Tuning a nanobody against the copper chaperone PCu(A)C

A lysine sits on a loop of our target, the copper chaperone PCu(A)C from Rhodospirillales, offering both a positive tip and a long hydrocarbon stem. The starting nanobody meets it with aspartates from its CDR2 loop, while CDR1 and CDR3 cover a neighbouring surface rich in methionine.

Target sequence: MTMPAAASKGPITVTGAWARPTIAKMKISAAYFAATIADGATDTLIAAKTPVADKAELHQHIMQGDVAKMRPVDAVPLSPGHPVVFQPGGYHIMIMGVKNPPLREGTTFPLTLTFEKAGDVTVTVNVSKMGSGMSHGTMDHGKMDHGQHK

Starting nanobody: EVQLVESGGGLVQPGGSLRLSCAASGFSLDWFYNSWVRQAPGKGLEWIGRIDLDGDTYYNPSLKSLVTISRDNSKNTLYLQMNSLRAEDTATYYCATNANFGGRYEFYYWGQGTTVTVSS

Structure prediction before any mutation:
Amino acid sequence: MTMPAAASKGPITVTGAWARPTIAKMKISAAYFAATIADGATDTLIAAKTPVADKAELHQHIMQGDVAKMRPVDAVPLSPGHPVVFQPGGYHIMIMGVKNPPLREGTTFPLTLTFEKAGDVTVTVNVSKMGSGMSHGTMDHGKMDHGQHK
Amino acid sequence: EVQLVESGGGLVQPGGSLRLSCAASGFSLDWFYNSWVRQAPGKGLEWIGRIDLDGDTYYNPSLKSLVTISRDNSKNTLYLQMNSLRAEDTATYYCATNANFGGRYEFYYWGQGTTVTVSS
């Protein structure tokens, strides 16, 4: 098992970067990581990009009634002693328009995170189903996934 | 800026037909599953159906005979054709993009909705 490398720039440290494999019927993935900042500094994560996809955005889960809804986020502040964790059910990098080849389990790709003060930090992202736990939406799960084909 | 904008809603008589449109900008619809979802007054959300990357469609069995979903990738626009409309089809209709990671449906972009009223 290959552990993701840590990446650092100035006071910023990014660890544990992973992303979901892409699936045959979509060109989308989500990437996750943890970011910390050294004592005496502050910064803000403001953007993401990767050569493997057309677009990458900061997103956050919100609940609206019984539906999990993704919301774009302009910025995520970093402060000492309070790691910022991108994880399923919370913040994530939405990776959209994934190019060929698809993101397959066991492979890696680069993700560049842009911090307002520190600038660009590039991490190696491991593609893995790890952290892809089962979750149950509040909509009729069976009808959405197993709707009748016409 | 990412947007989904529904249009084509309005008042229609029972038995009538209506085509709704959903124009996407700032991203490509064929990156996701695309769904239509509706919400009748005082009710929860009801999934209507979806269209996949390759154009395959899947429908709520209770609505299958009434609806057809299509997409024009060149216009980045999703459509919902509804026929034989009934008073119970009165609702706000939303387009949304979604994915299924590990058995959970996650809706990423939503439109503001367009209202359909089926009434004499």

Residues are numbered sequentially along each chain, not by an antibody scheme. However believable they look, all structures and binding effects here are computed, not measured. Each trial mutates the parent, meaning the best design so far.

1. Q: What does Y58R do in CDR2? A: Computed binding goes up, and the mutant becomes the parent. Tyr58 lies against the target's Gly147, whereas Arg58 rests on its Lys143. As both new partners are positive, any benefit may come from their long stems rather than their charges.

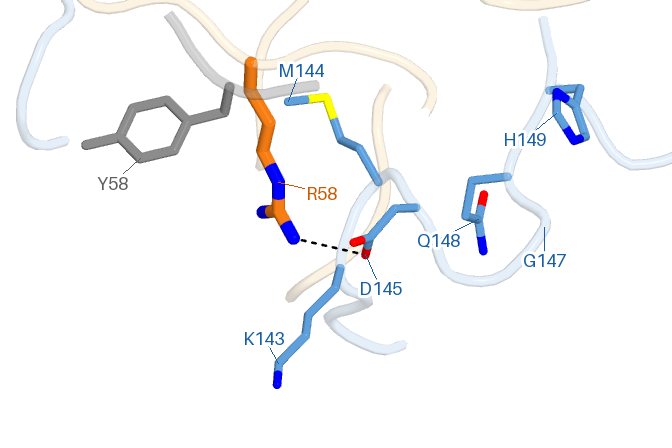
Y58R, with the old side chain in gray, the new one in orange and target residues, including Lys143 and Gly147, in blue. Here and below, any dashes link polar atoms that lie close in one sampled model; some don't hold up in repeat predictions, and the text doesn't count them.

2. Q: How does N100F fare in CDR3? A: Computed binding is about level, so the parent stays. Asn100 only grazes the target's Ile23 and Met26, and Phe100 does likewise while also brushing His149. The pose moves, and the binder loses contacts with target Lys25 and Ser29. The ring apparently finds no snug seat here.

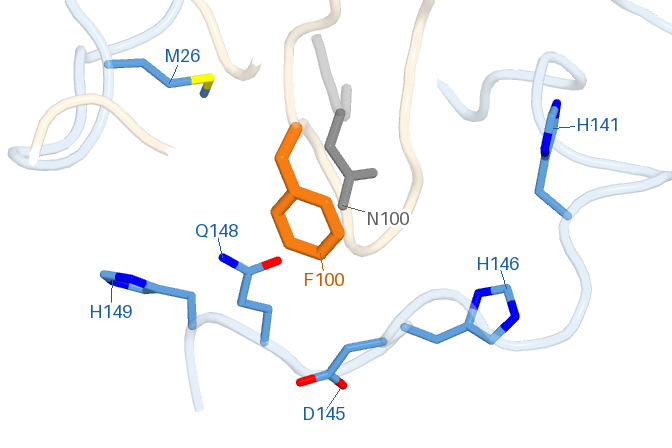
N100F, shown with target Met26, His146 and His149.

3. Q: What about F101V, next along CDR3? A: It is expected to hurt and is dropped. Phe101 spreads across the target's Arg20, Ile23, Ser29 and Ala30, but with valine the binder cannot be placed reliably. A short, branched side chain probably cannot span that patch.

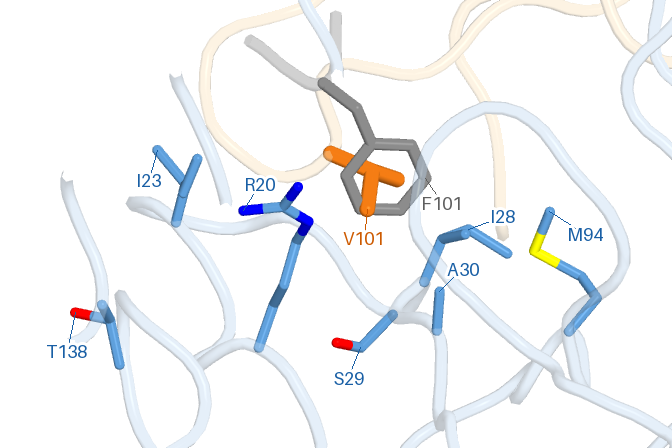
F101V, shown with target Arg20, Ile23, Ser29 and Ala30.

4. Q: What happens when CDR3 takes N98A+N100F+G102D+Y105F? A: Computed binding goes up sharply, making this the new parent. Position 98 gives up a faint touch on target Met26, and Phe100 settles on target Met144. Positions 102 and 105 previously lacked steady partners. Now Asp102 forms a salt bridge with target Arg20, and Phe105 makes a backbone hydrogen bond to target His146. In the shifted pose, the binder's Tyr33 gains target Lys25, and its Phe101 trades Ile23 for Met26. The charge pairing looks sensible, but this trial cannot divide the credit among the mutations.

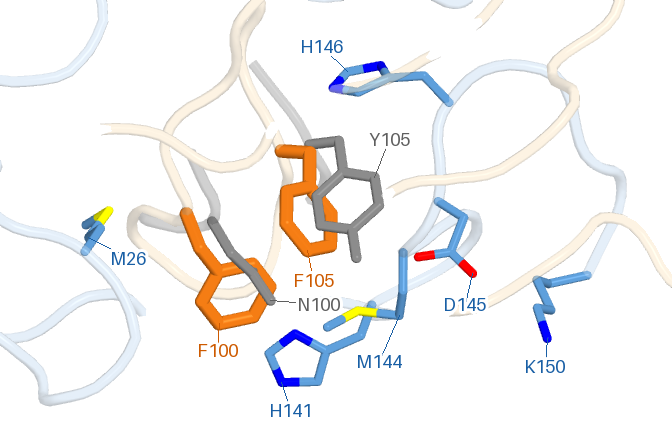
Y105F+N100F, shown with target Met26, Met144 and His146.

5. Q: Does L53V in CDR2 make a difference? A: The predicted effect is negative, so leucine stays. Both residues share a backbone hydrogen bond with target Lys25 and lie against Lys25 and Met26, but only leucine reaches Lys27. Valine may simply be too short. Contacts also come and go elsewhere, with the binder's Phe107 losing its backbone bond to target Met70.

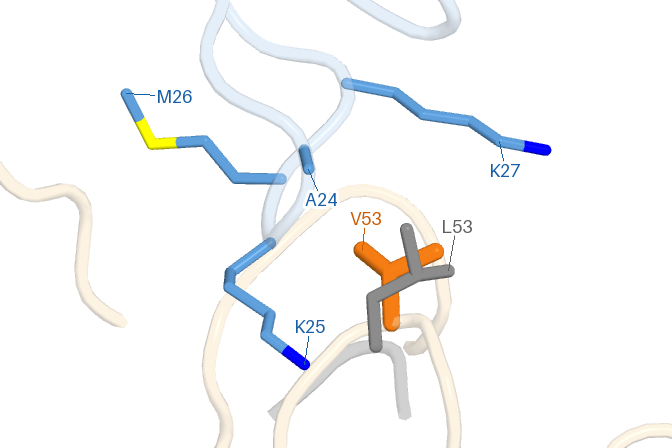
L53V, shown with target Lys25, Met26 and Lys27.

6. Q: What comes of R104L in CDR3? A: Computed binding goes down steeply, and the parent stands. Arg104 only skims the target's His61 and Met144, and leucine finds no lasting partner. The binder shifts, separating Phe101 from target Ala30 and breaking Phe107's backbone bond to target Met70, though other contacts form. Arginine's light touch hardly explains so large a loss; perhaps it supports the loop's shape.

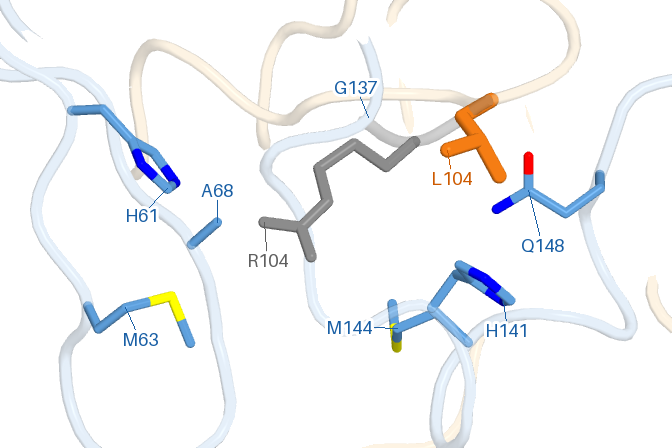
R104L, shown with target His61, Ala68 and Met144.

7. Q: What if F105Y restores the original CDR3 tyrosine? A: This is expected to hurt badly, so Phe105 remains. The backbone hydrogen bond to target His146 disappears, and as the pose changes, the binder's Tyr33 and Phe101 leave target Lys25 and Met26, respectively. This isolates one mutation from trial 4 and shows that it matters in this parent. Tyrosine adds only a hydroxyl, which may favor another loop arrangement.

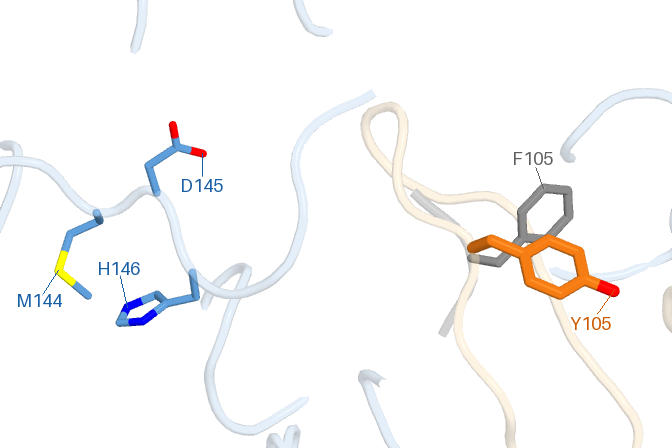
F105Y, shown with target Met144, Asp145 and His146.

8. Q: How does CDR3 respond to A99W+G103W+R104S+E106L? A: The predicted effect is strongly negative, and the set is discarded. In the parent, Ala99 nestles against target Met26 and Ile28, Glu106 lies on target Met70, and Gly103 and Arg104 make only glancing contact. The mutant has no dependable pose. Crowding by the tryptophans is plausible, but no single mutation can be blamed.

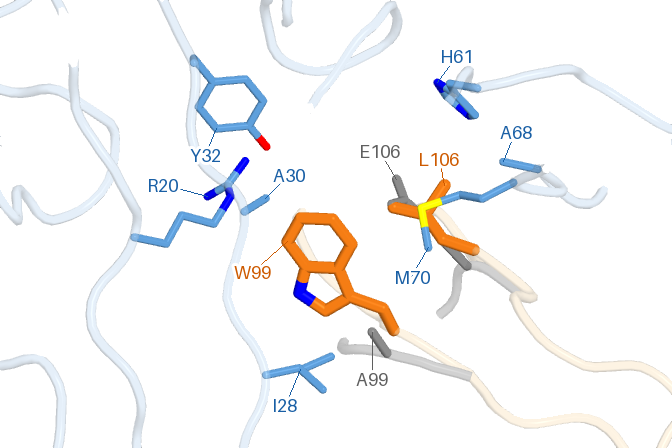
A99W+E106L, shown with target Ile28, His61 and Met70.

9. Q: What is the effect of W31R in CDR1? A: Computed binding goes far down, so tryptophan is kept. Trp31 bonds backbone to backbone with target Lys27 and covers the target's Lys27, Asp54, Lys55, Met96 and Gly97. With arginine, no convincing complex emerges. Replacing a broad ring with a positive charge beside these lysines probably costs packing and adds repulsion.

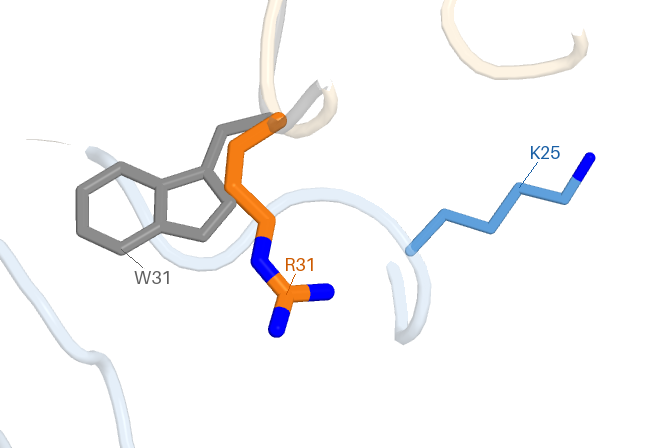
W31R, with the old binder laid onto the new pose and target Lys25 drawn.

10. Q: And G103Y in CDR3? A: It is expected to hurt greatly and is not carried forward. Gly103 just brushes target Met144, and tyrosine gains no stable contact. The binder moves, and its Asp52 loses a salt bridge to target Lys25. Glycine may allow a turn that a bulky residue resists.

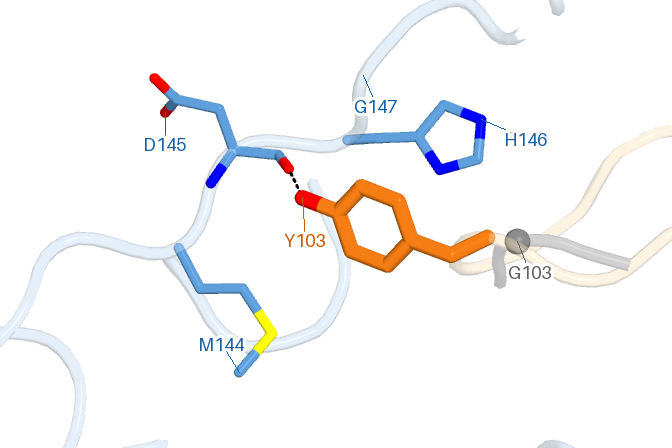
G103Y, shown with target Met144, Asp145 and His146.

11. Q: Where does N34V, at the end of CDR1, lead? A: The predicted effect is large and negative, leaving the parent in place. Neither side chain holds onto the target, and the binder even gains contacts with target His59 and Val67 elsewhere. The contacts do not explain this result.

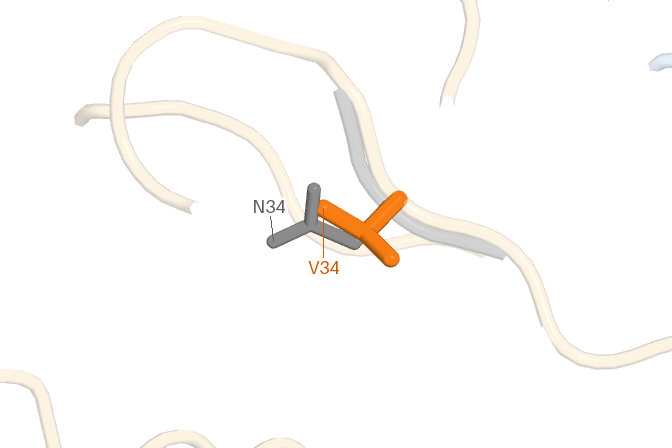
N34V, with the old binder laid onto the new pose and no target residue close enough to draw.

12. Q: How does F32H play out in CDR1? A: Computed binding goes down heavily, and phenylalanine stays. Phe32 sits on the target's Ile28, Met94 and Met96, while the histidine mutant's placement is uncertain. A smaller, more polar ring likely suits this greasy patch poorly.

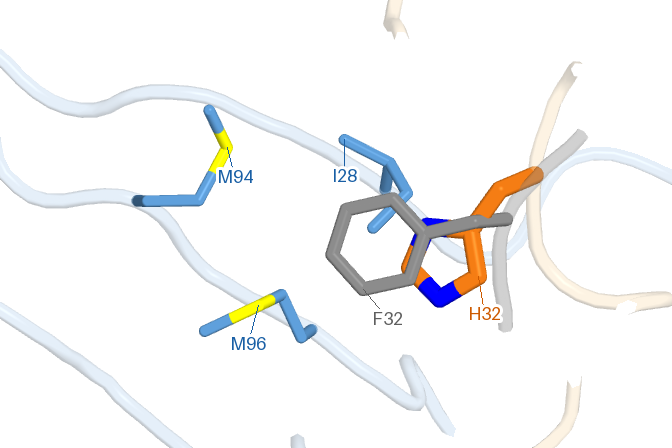
F32H, shown with target Ile28, Met94 and Met96.

13. Q: What does Y109N do at the end of CDR3? A: It is expected to help, and the mutant becomes the parent. Tyr109 hydrogen-bonds to target Glu57 and leans on Met96, whereas Asn109 has no regular partner. However, the binder's Tyr108 moves from target Met94 to Met96, and its Glu106 and Gly26 backbone gain hydrogen bonds to target His61 and Lys55, respectively. Removing the ring may let other residues settle more comfortably.

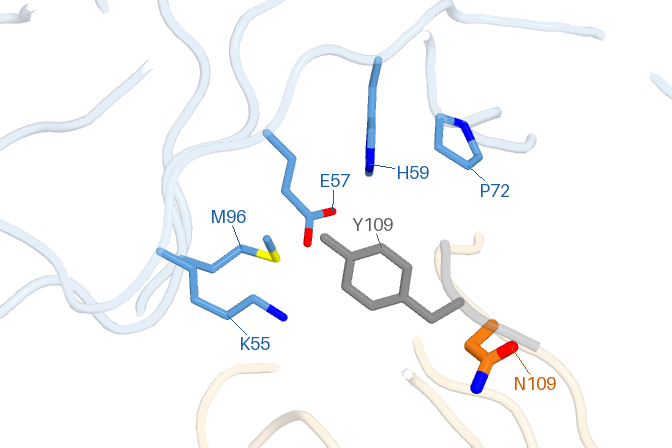
Y109N, shown with target Lys55, Glu57, His59 and Met96.

14. Q: What happens with W31Y in CDR1? A: The predicted effect is severely negative, so the parent is retained. Trp31 still spans the target patch around Lys27, Lys55 and Met96, and tyrosine yields no trustworthy pose. Since a neutral aromatic fails as arginine does, tryptophan's size and shape probably matter beyond any charge effect.

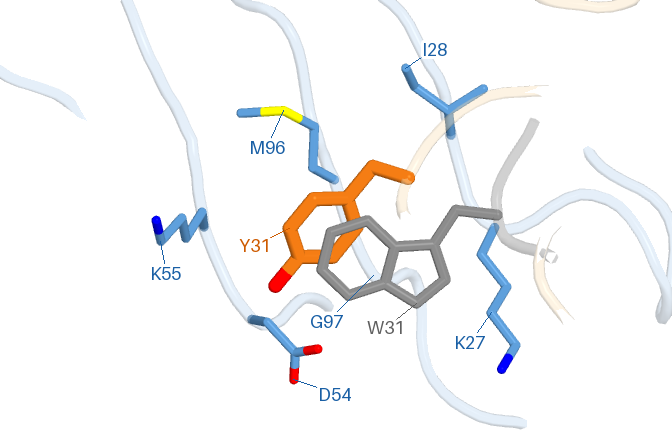
W31Y, shown with target Lys27, Asp54, Lys55 and Met96.

15. Q: How does D102W fare in CDR3? A: Computed binding goes down a long way, and aspartate stays. Asp102 pairs with target Arg20 and touches His136. Tryptophan instead meets the target's Trp18, Tyr32, Pro88, Gly131, Ser132 and Met134, hydrogen-bonding to that tyrosine. Meanwhile, the binder's Phe100 loses target Ile23, and Phe101 leaves Met26 and Ile28 for Ile23. The wider contact apparently cannot repay a lost salt bridge and displaced neighbours.

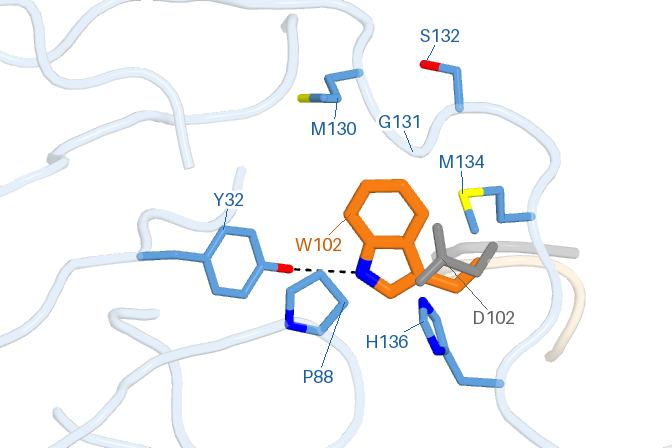
D102W, shown with target Tyr32, Pro88, Met134 and His136.

The best design is the one from trial 13, carrying Y58R+N98A+N100F+G102D+Y105F+Y109N. Its computed binding is far above that of the starting nanobody, and its interface is predicted with confidence.

Final sequence: EVQLVESGGGLVQPGGSLRLSCAASGFSLDWFYNSWVRQAPGKGLEWIGRIDLDGDTRYNPSLKSLVTISRDNSKNTLYLQMNSLRAEDTATYYCATAAFFDGRFEFYNWGQGTTVTVSS

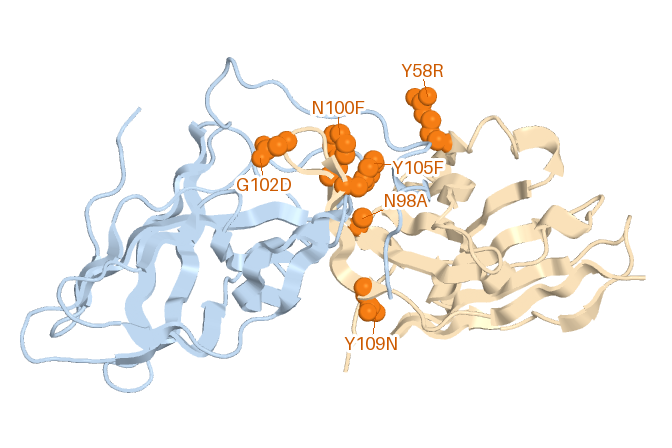
The whole final complex, with the target in pale blue, the binder in pale orange and side chains that differ from the start as orange spheres.

So what does this target want? The predictions favor large hydrophobic rings over its methionine-rich face: binder Trp31 between target Lys27 and Met96, Phe32 on Ile28, Met94 and Met96, and Phe101 across Met26, Ile28, Ala30 and Met70. Alongside them, the binder's Phe107 makes backbone hydrogen bonds with target Ala68 and Met70, though no trial changes it.

The modelled interface also answers positive charges with acids. Binder Asp102 pairs with target Arg20, while binder Asp52, Asp54 and Asp56, themselves untested, surround target Lys25. Beside them, leucine is favored over valine at position 53. Elsewhere in the binder, the predictions prefer Arg58, Phe105 and Asn109 to tyrosines, although none is a main contact in the final complex.

They argue against shrinking the binder's aromatic anchors or making them polar, putting bulky rings at 102 or 103, and swapping Asn34 for valine or Arg104 for leucine. Judge each mutation by the whole interface, because a residue can gain contacts while computed binding goes down, or lose them while it goes up.